Changes to an antibody Fv against a YlxR family protein

Target, a YlxR family protein from Schaalia canis: MKNPSTSLAEQGEGEGDAEGHPRVAPQRTCAGCGGKASRNTLIRVVANADLHLVVDSQRALPGRGAWVHPAPECVAGAQQRRALPRLLKLPGAAPVPSEEFWRELALAALSEAPTASTHE

Starting Fv: VH: EVQLQQSGAELVKPGASVKLSCTSSGFNILFFVIQWVKQRPEEGLEWIGRIVVAREETKYDPKFQGKATITVDTSSNTAYLQLNSLTSEDTALYYCTRLFLSGYNPIDYWGQGTLVTVSA VL: DIQMTQSPASLSASVGETVTITCRASGNINNELSWFQQKQGKSPQLLVYSASNLADGVPSRFSGSGSGTQYSLKINSLQPEDFGTYYCQHDYSDPFTFGGGTKLEIK

Predicted starting complex, target first:
Amino acid sequence: MKNPSTSLAEQGEGEGDAEGHPRVAPQRTCAGCGGKASRNTLIRVVANADLHLVVDSQRALPGRGAWVHPAPECVAGAQQRRALPRLLKLPGAAPVPSEEFWRELALAALSEAPTASTHE
Amino acid sequence: EVQLQQSGAELVKPGASVKLSCTSSGFNILFFVIQWVKQRPEEGLEWIGRIVVAREETKYDPKFQGKATITVDTSSNTAYLQLNSLTSEDTALYYCTRLFLSGYNPIDYWGQGTLVTVSA
Amino acid sequence: DIQMTQSPASLSASVGETVTITCRASGNINNELSWFQQKQGKSPQLLVYSASNLADGVPSRFSGSGSGTQYSLKINSLQPEDFGTYYCQHDYSDPFTFGGGTKLEIK
């Protein structure tokens, strides 16, 4: 199976075509590995009004975001570290992230990776 | 700490079925691809098939269509291989392994293998 | 389906020698090829992925090369721990077939 795509520019500067006029490449910290990356290379997660986590595939939903590399290891690390509720500053009464949420995040990570073995 | 623990050796009669298990400790199989590999005594490795766990999507080598069925139970973090209509040609060591998939650190994990002996 | 032809099937060499093992794919696999080492009585272990990248912890005396349908694993300056069986595997398309293996024995 292929690694995540490296079609992004090597220079790592912000992408002006989607965000208009880039001033500084927005950097975010991956909840899984702790590494920094440009926000356009990461998957965004937000909490909805009921404090359930959702994958924000369009990066358009309101509120505080948490960010994860589109890689199985980073999704697994975010779960193991319980990082997403903490980074989203959810109250202690918030629901535990569901298995369905984790499945949606895993599917999003697979969609962003090059897929040699899953060509259909 | 991270490992795939496989079920114990099986001694079965021709025509029976057997279901082998492969339990992950240290990672959540939901995020990964699990594959199964056969090795007959004194012979090479044969790819049986794989499951993309988040998609619940299986693919098999044509030689194993109808012979092998791969399933998972994410609640127990366990993958299964069922072998049907056993013959002496099914006597082999069976490995489960995590296929590295779009990872930043391509570490593979292999189970210890389960010996299946088909004896009249 | 893509078949992998691995050669030689067996190879005898002395400590300190350099050996090369080859795999030929029946169709282009676009560098989606891994090499594994299996020591007697143990599970296989990854050596090389994506044709030429060493897995973590693998000594630099191992190197992978090739493209298209032709791939090689080179082991410089063999050490006693390098003897065992080597396999290639592609993961370009299902099924992810293995080569037939190369037994590397001490001369």

Numbering runs sequentially along each chain, without an antibody numbering scheme. Antibody residues are marked heavy or light, and all others belong to the target. Nothing was tested at the bench: the structures and all effects on binding were computed.

The site was largely helical. Heavy CDR-H1 lay against the stretch from Pro72 to Gln79 and reached Trp102, Arg103 and Ala106 on another helix. CDR-H2 met Arg103, Leu107 and Leu110, while CDR-H3 reached the loop residues His69 and Ala71. The light chain touched Ser117, near the target's C-terminus. Each variant was compared with the parent sequence, meaning the best design up to that point.

1. Heavy Asn105Tyr enlarged a CDR-H3 residue that only grazed Glu73. The variant underperformed in silico and was dropped. The tyrosine packed against Glu73, and heavy Arg50 gained a salt bridge to Glu120, so the contacts did not explain the loss.

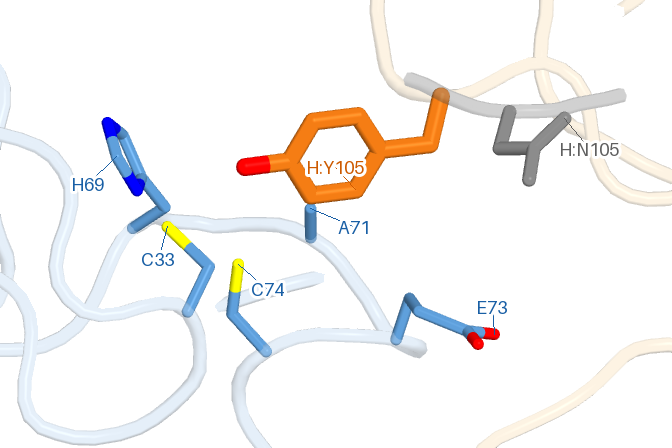
Heavy Asn105Tyr near Cys33, Glu73 and Cys74, with the old side chain gray, the new one orange and target residues blue. Only one of the repeated predictions is pictured each time, with dashes for its possible hydrogen bonds; the text goes by what most predictions agree on, which may be fewer bonds.

2. Heavy Phe31Arg replaced a CDR-H1 ring that sat among Pro72, Val75, Ala76, Gln79, Trp102 and Ala106. Computed binding went down sharply, and the parent stayed. The variant could not be placed reliably on the target. This mostly nonpolar patch between helices probably suited a flat hydrophobic ring much better than a flexible, charged side chain.

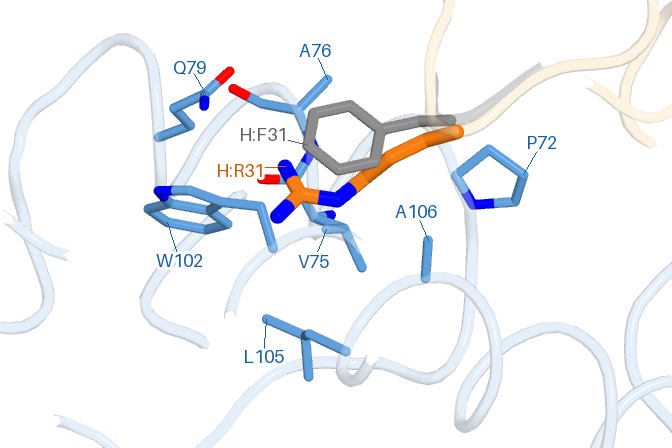
Heavy Phe31Arg, laid onto the earlier pose, with Val75, Gln79, Trp102 and Ala106.

3. Heavy Arg98Gly and heavy Leu101Tyr came together in CDR-H3, where the arginine brushed Glu73 and the leucine rested on Pro72 and Leu110. The result was a large predicted loss, and neither was kept. The binding mode became uncertain. Glycine may have loosened the loop's base, or tyrosine may have crowded the leucine's space.

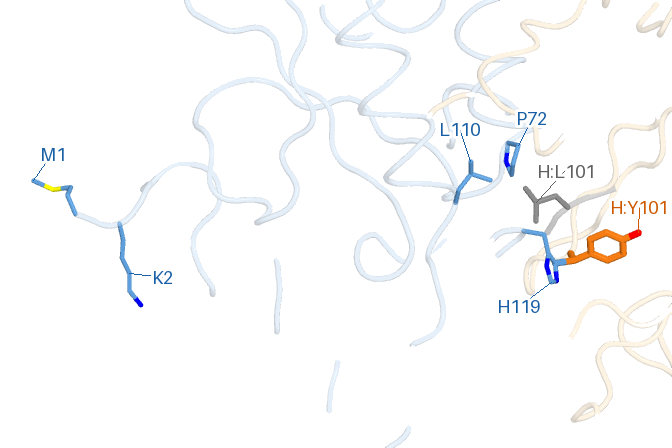
Heavy Leu101Tyr with Pro72, Leu110 and His119.

4. Heavy Leu30Asp altered a CDR-H1 residue lying on Trp102 and Arg103, alongside heavy Leu99Gln at a CDR-H3 position with no consistent target contact. Predicted binding was greatly reduced, so both were discarded. No dependable pose emerged. Aspartate might have paired with Arg103, but it plausibly gave up nonpolar packing and brought a negative charge near Glu99. The glutamine could also have disturbed its own loop.

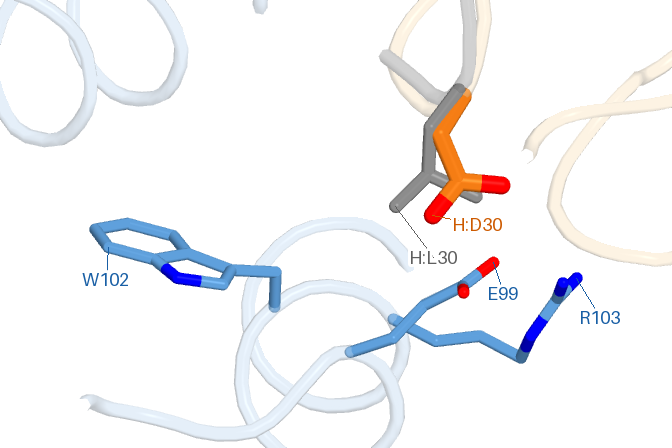
Heavy Leu30Asp, laid onto the earlier pose, with Glu99, Trp102 and Arg103.

5. Heavy Ser102Asp was combined with light Asp94Gln in CDR-L3. The serine lightly touched Asn3, Ala71, Pro72 and Glu73, and the light-chain aspartate skimmed Ser117. This pair underperformed badly in silico and was set aside. Its position on the target was unresolved. Repulsion between the new aspartate and Glu73 was one possible cause, although neither change was tested alone.

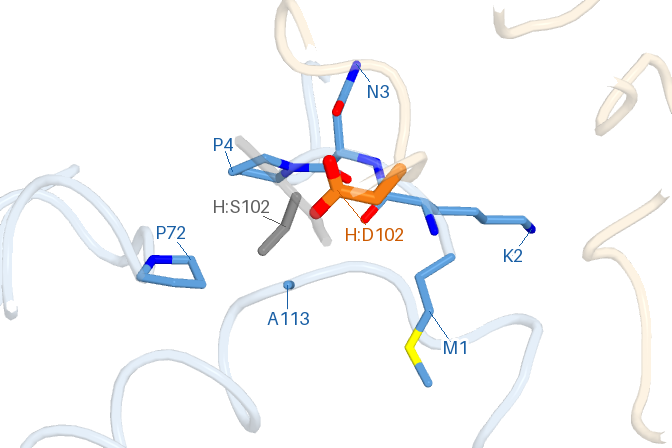
Heavy Ser102Asp, laid onto the earlier pose, with Asn3, Pro72 and Ala113.

6. Heavy Gly103Lys added a long, positive side chain to CDR-H3, where the glycine made only glancing contact with Asn3. Computed binding went up, and the variant became the parent sequence. The lysine merely brushed Thr115, while heavy Asn105 settled against Glu73. With so little direct contact, the benefit may have come from a less flexible loop or from attraction to the target's nearby acidic residues.

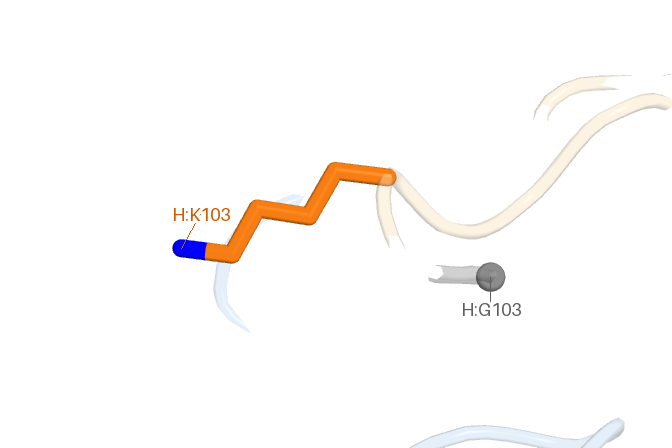
Heavy Gly103Lys, with the old binder laid onto the new pose and no target residue close enough to draw.

7. Heavy Asn105Tyr was tried on this parent, whose asparagine packed against Glu73. Predicted binding was essentially unchanged, and the change was not adopted. The tyrosine lay on Cys33 and Glu73 and hydrogen-bonded to the Gly32 backbone. Heavy Tyr104 gained Cys74, but heavy Arg55 lost Leu107. The contrast with variant 1 suggested that the tyrosine's effect depended on the surrounding sequence.

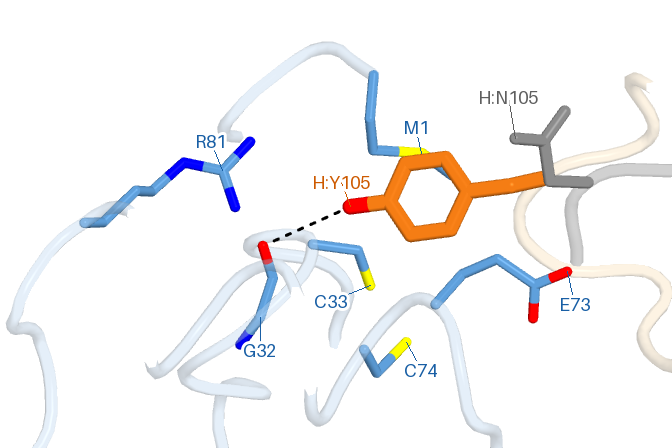
Heavy Asn105Tyr with Gly32, Cys33, Glu73 and Cys74.

8. Heavy Val33Ile in CDR-H1 came with light Glu32Arg in CDR-L1. The valine had no lasting target contact, whereas the glutamate packed against His119 and hydrogen-bonded to it. The variant outperformed its parent in silico, and both changes were carried forward. The pose shifted, heavy Leu101 left Pro72, and neither new side chain held a stable contact. Reversing the charge near Glu120 may have helped, or isoleucine may have supported the loop better, but the contacts offered no explanation.

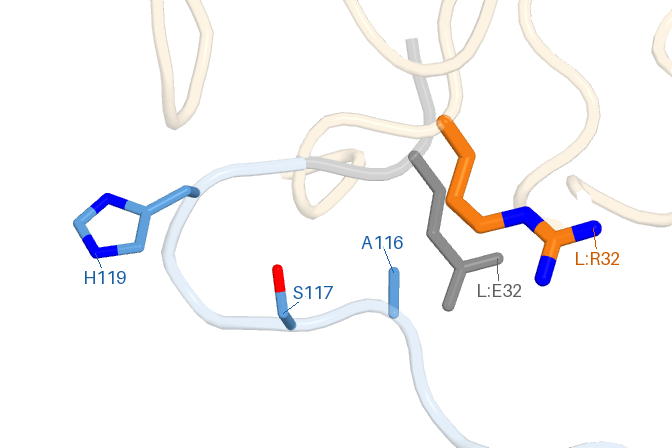
Light Glu32Arg with Ala116, Ser117 and His119.

9. Heavy Ser102Leu and heavy Tyr104Gln replaced a serine that now hydrogen-bonded to Glu73 and a ring lying on His69 and Ala71. A predicted loss followed, leaving the parent in place. The leucine reached Pro72 and light Phe96 reached Ser117, but the glutamine found no regular partner and heavy Asn105 lost Glu73. The new packing apparently did not compensate for the hydrogen bond and ring given up together.

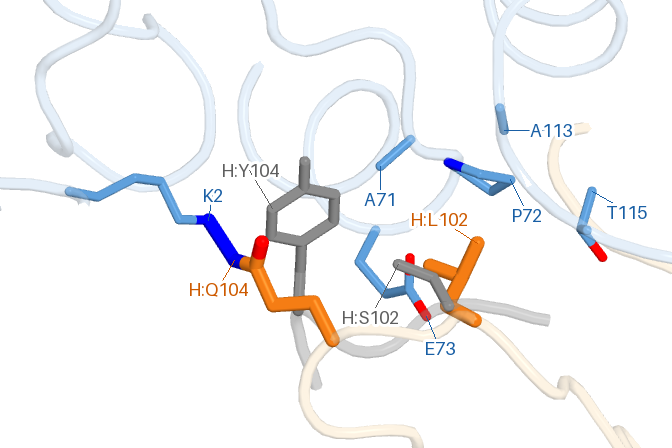
Heavy Tyr104Gln and Ser102Leu, with the old binder laid onto the new pose, near Ala71, Pro72 and Glu73.

10. Light Ser50Ala removed a hydroxyl from a CDR-L2 residue with no persistent target contact. Computed binding went down steeply, and the serine was retained. The alanine also stayed off the target, while light Arg32 gained packing on Ala116. These contacts did not account for the result; the hydroxyl may have helped organize neighboring loops.

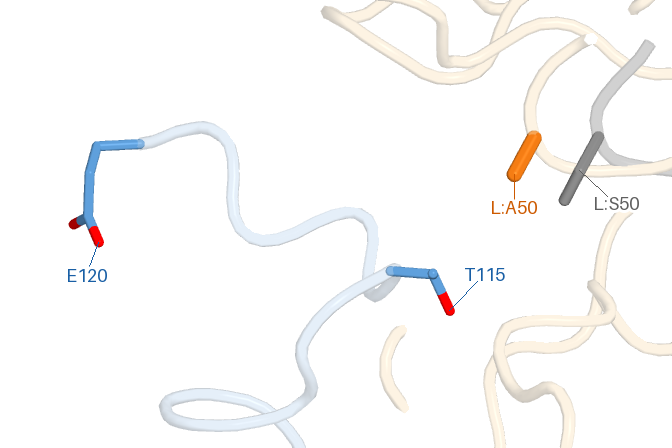
Light Ser50Ala with Thr115 and Glu120.

11. Light Ser93Gln lengthened a CDR-L3 residue that had no regular partner on the target. Predicted binding was about the same, so the parent stood. Glutamine made no lasting contact either, suggesting that this position accepted either polar side chain.

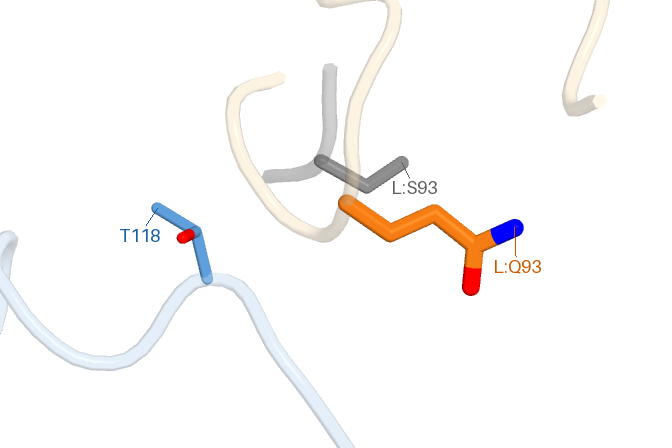
Light Ser93Gln with Thr118.

12. Heavy Asn105Phe put a ring without a hydroxyl where the asparagine rested on Glu73. The variant performed about as well as its parent in silico and was not kept. Phenylalanine covered Cys33 as well as Glu73. As with tyrosine earlier, extra contact here did not by itself bring a predicted gain.

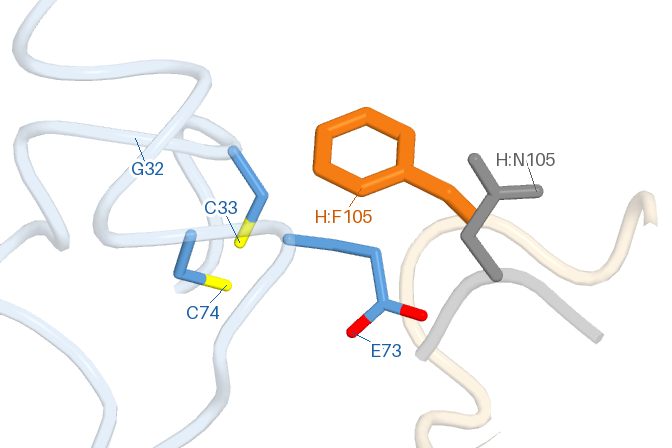
Heavy Asn105Phe with Gly32, Cys33, Glu73 and Cys74.

13. Heavy Ala54Ser added a hydroxyl to a CDR-H2 residue that packed on Leu107 and made a backbone hydrogen bond with Arg103. Predicted binding was much reduced, and alanine stayed. Serine preserved both interactions, and heavy Leu101 gained Ala113, so no lost contact explained the drop. Burying a hydroxyl against the leucine may have cost hydration without supplying a new partner.

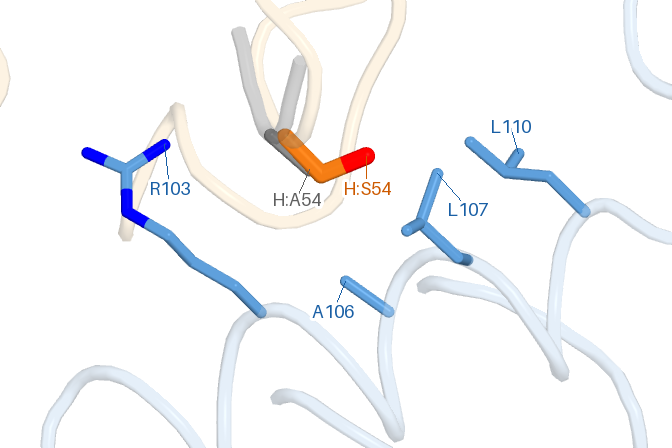
Heavy Ala54Ser with Arg103, Ala106, Leu107 and Leu110.

14. Heavy Leu30Val, Leu101Ile and Ser102Gln were made together. In the parent, heavy Leu30 lay on Trp102 and Arg103, heavy Leu101 had no stable contact, and heavy Ser102 hydrogen-bonded to Glu73. They produced a large predicted loss and were abandoned. The shorter valine kept only Arg103, and neither isoleucine nor glutamine engaged the target, although heavy framework Thr74 gained a hydrogen bond to Arg103. Losing the Trp102 packing or the Glu73 bond could have mattered, but the effects could not be separated.

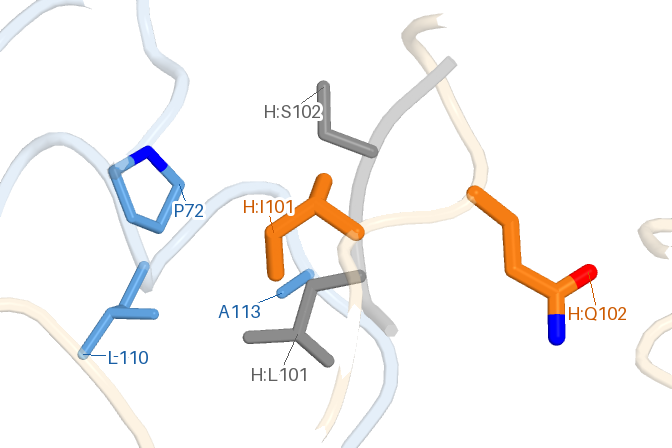
Heavy Ser102Gln and Leu101Ile, with the old binder laid onto the new pose, near Pro72, Leu110 and Ala113.

15. Heavy Arg55Asn, heavy Asn105Tyr and light Ser93Gln were combined. The CDR-H2 arginine packed on Leu107, the asparagine packed on Glu73, and the serine had no steady partner. Predicted binding was improved, and this became the parent sequence. The pose shifted and heavy Ala54 gained packing on Arg103, while each changed position kept its previous contacts. Removing a positive charge near Arg103 may have helped, since the other changes had been neutral in variants 7 and 11. However, heavy Arg55Asn was never tested alone, and the changes may have cooperated.

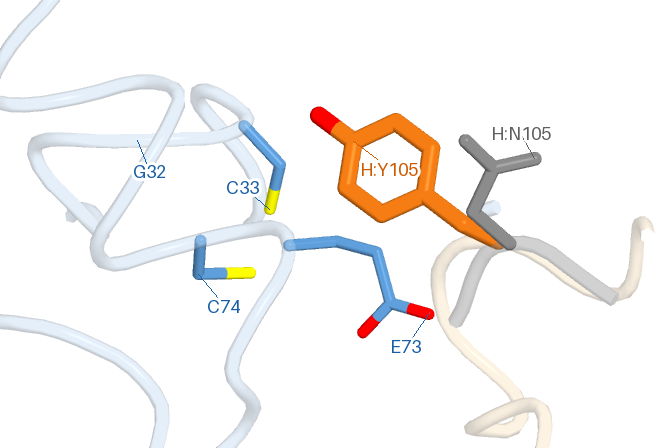
Heavy Asn105Tyr with Gly32, Cys33, Glu73 and Cys74.

Variant 15 was the best overall and far outperformed the starting Fv in silico, with a confidently modelled interface. It carried heavy Val33Ile, Arg55Asn, Gly103Lys and Asn105Tyr, plus light Glu32Arg and Ser93Gln.

Final Fv: VH: EVQLQQSGAELVKPGASVKLSCTSSGFNILFFIIQWVKQRPEEGLEWIGRIVVANEETKYDPKFQGKATITVDTSSNTAYLQLNSLTSEDTALYYCTRLFLSKYYPIDYWGQGTLVTVSA VL: DIQMTQSPASLSASVGETVTITCRASGNINNRLSWFQQKQGKSPQLLVYSASNLADGVPSRFSGSGSGTQYSLKINSLQPEDFGTYYCQHDYQDPFTFGGGTKLEIK

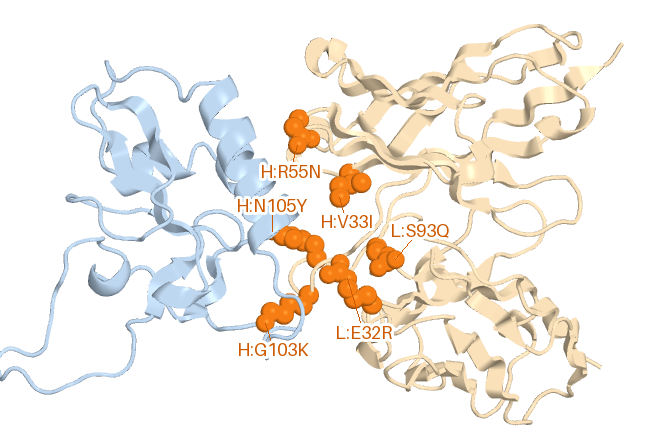
The whole final complex, with the target pale blue, the binder pale orange and side chains that differ from the start as orange spheres.

The predictions favored a heavy-chain interface built on nonpolar packing against the helices. Heavy Phe31 supplied an aromatic ring between Val75, Ala76, Trp102 and Ala106, and heavy Phe32 covered Pro72, Glu73 and Ala76. Heavy Leu30 and Ile33 lay on Arg103 and Leu110, respectively, while heavy Asn28 hydrogen-bonded to Gln79. Beside Leu107, the preference was for a small, nonpolar residue at heavy 54, with neutral asparagine accepted at heavy 55.

In CDR-H3, the predictions favored positive charge and hydrogen-bond donors. Heavy Arg98 formed a salt bridge with Glu73, heavy Ser102 hydrogen-bonded to it, and heavy Lys103 reached His119 and Glu120. Heavy Tyr104 provided a ring against His69, Ala71 and Cys74, whereas a ring at heavy 105 gave no predicted gain alone.

The clearest changes to avoid were arginine at heavy 31, serine at heavy 54 and alanine at light 50, despite that last position's lack of target contact. Replacing heavy Leu30, Leu101 or Ser102 also consistently accompanied predicted losses, although always in combination with other changes.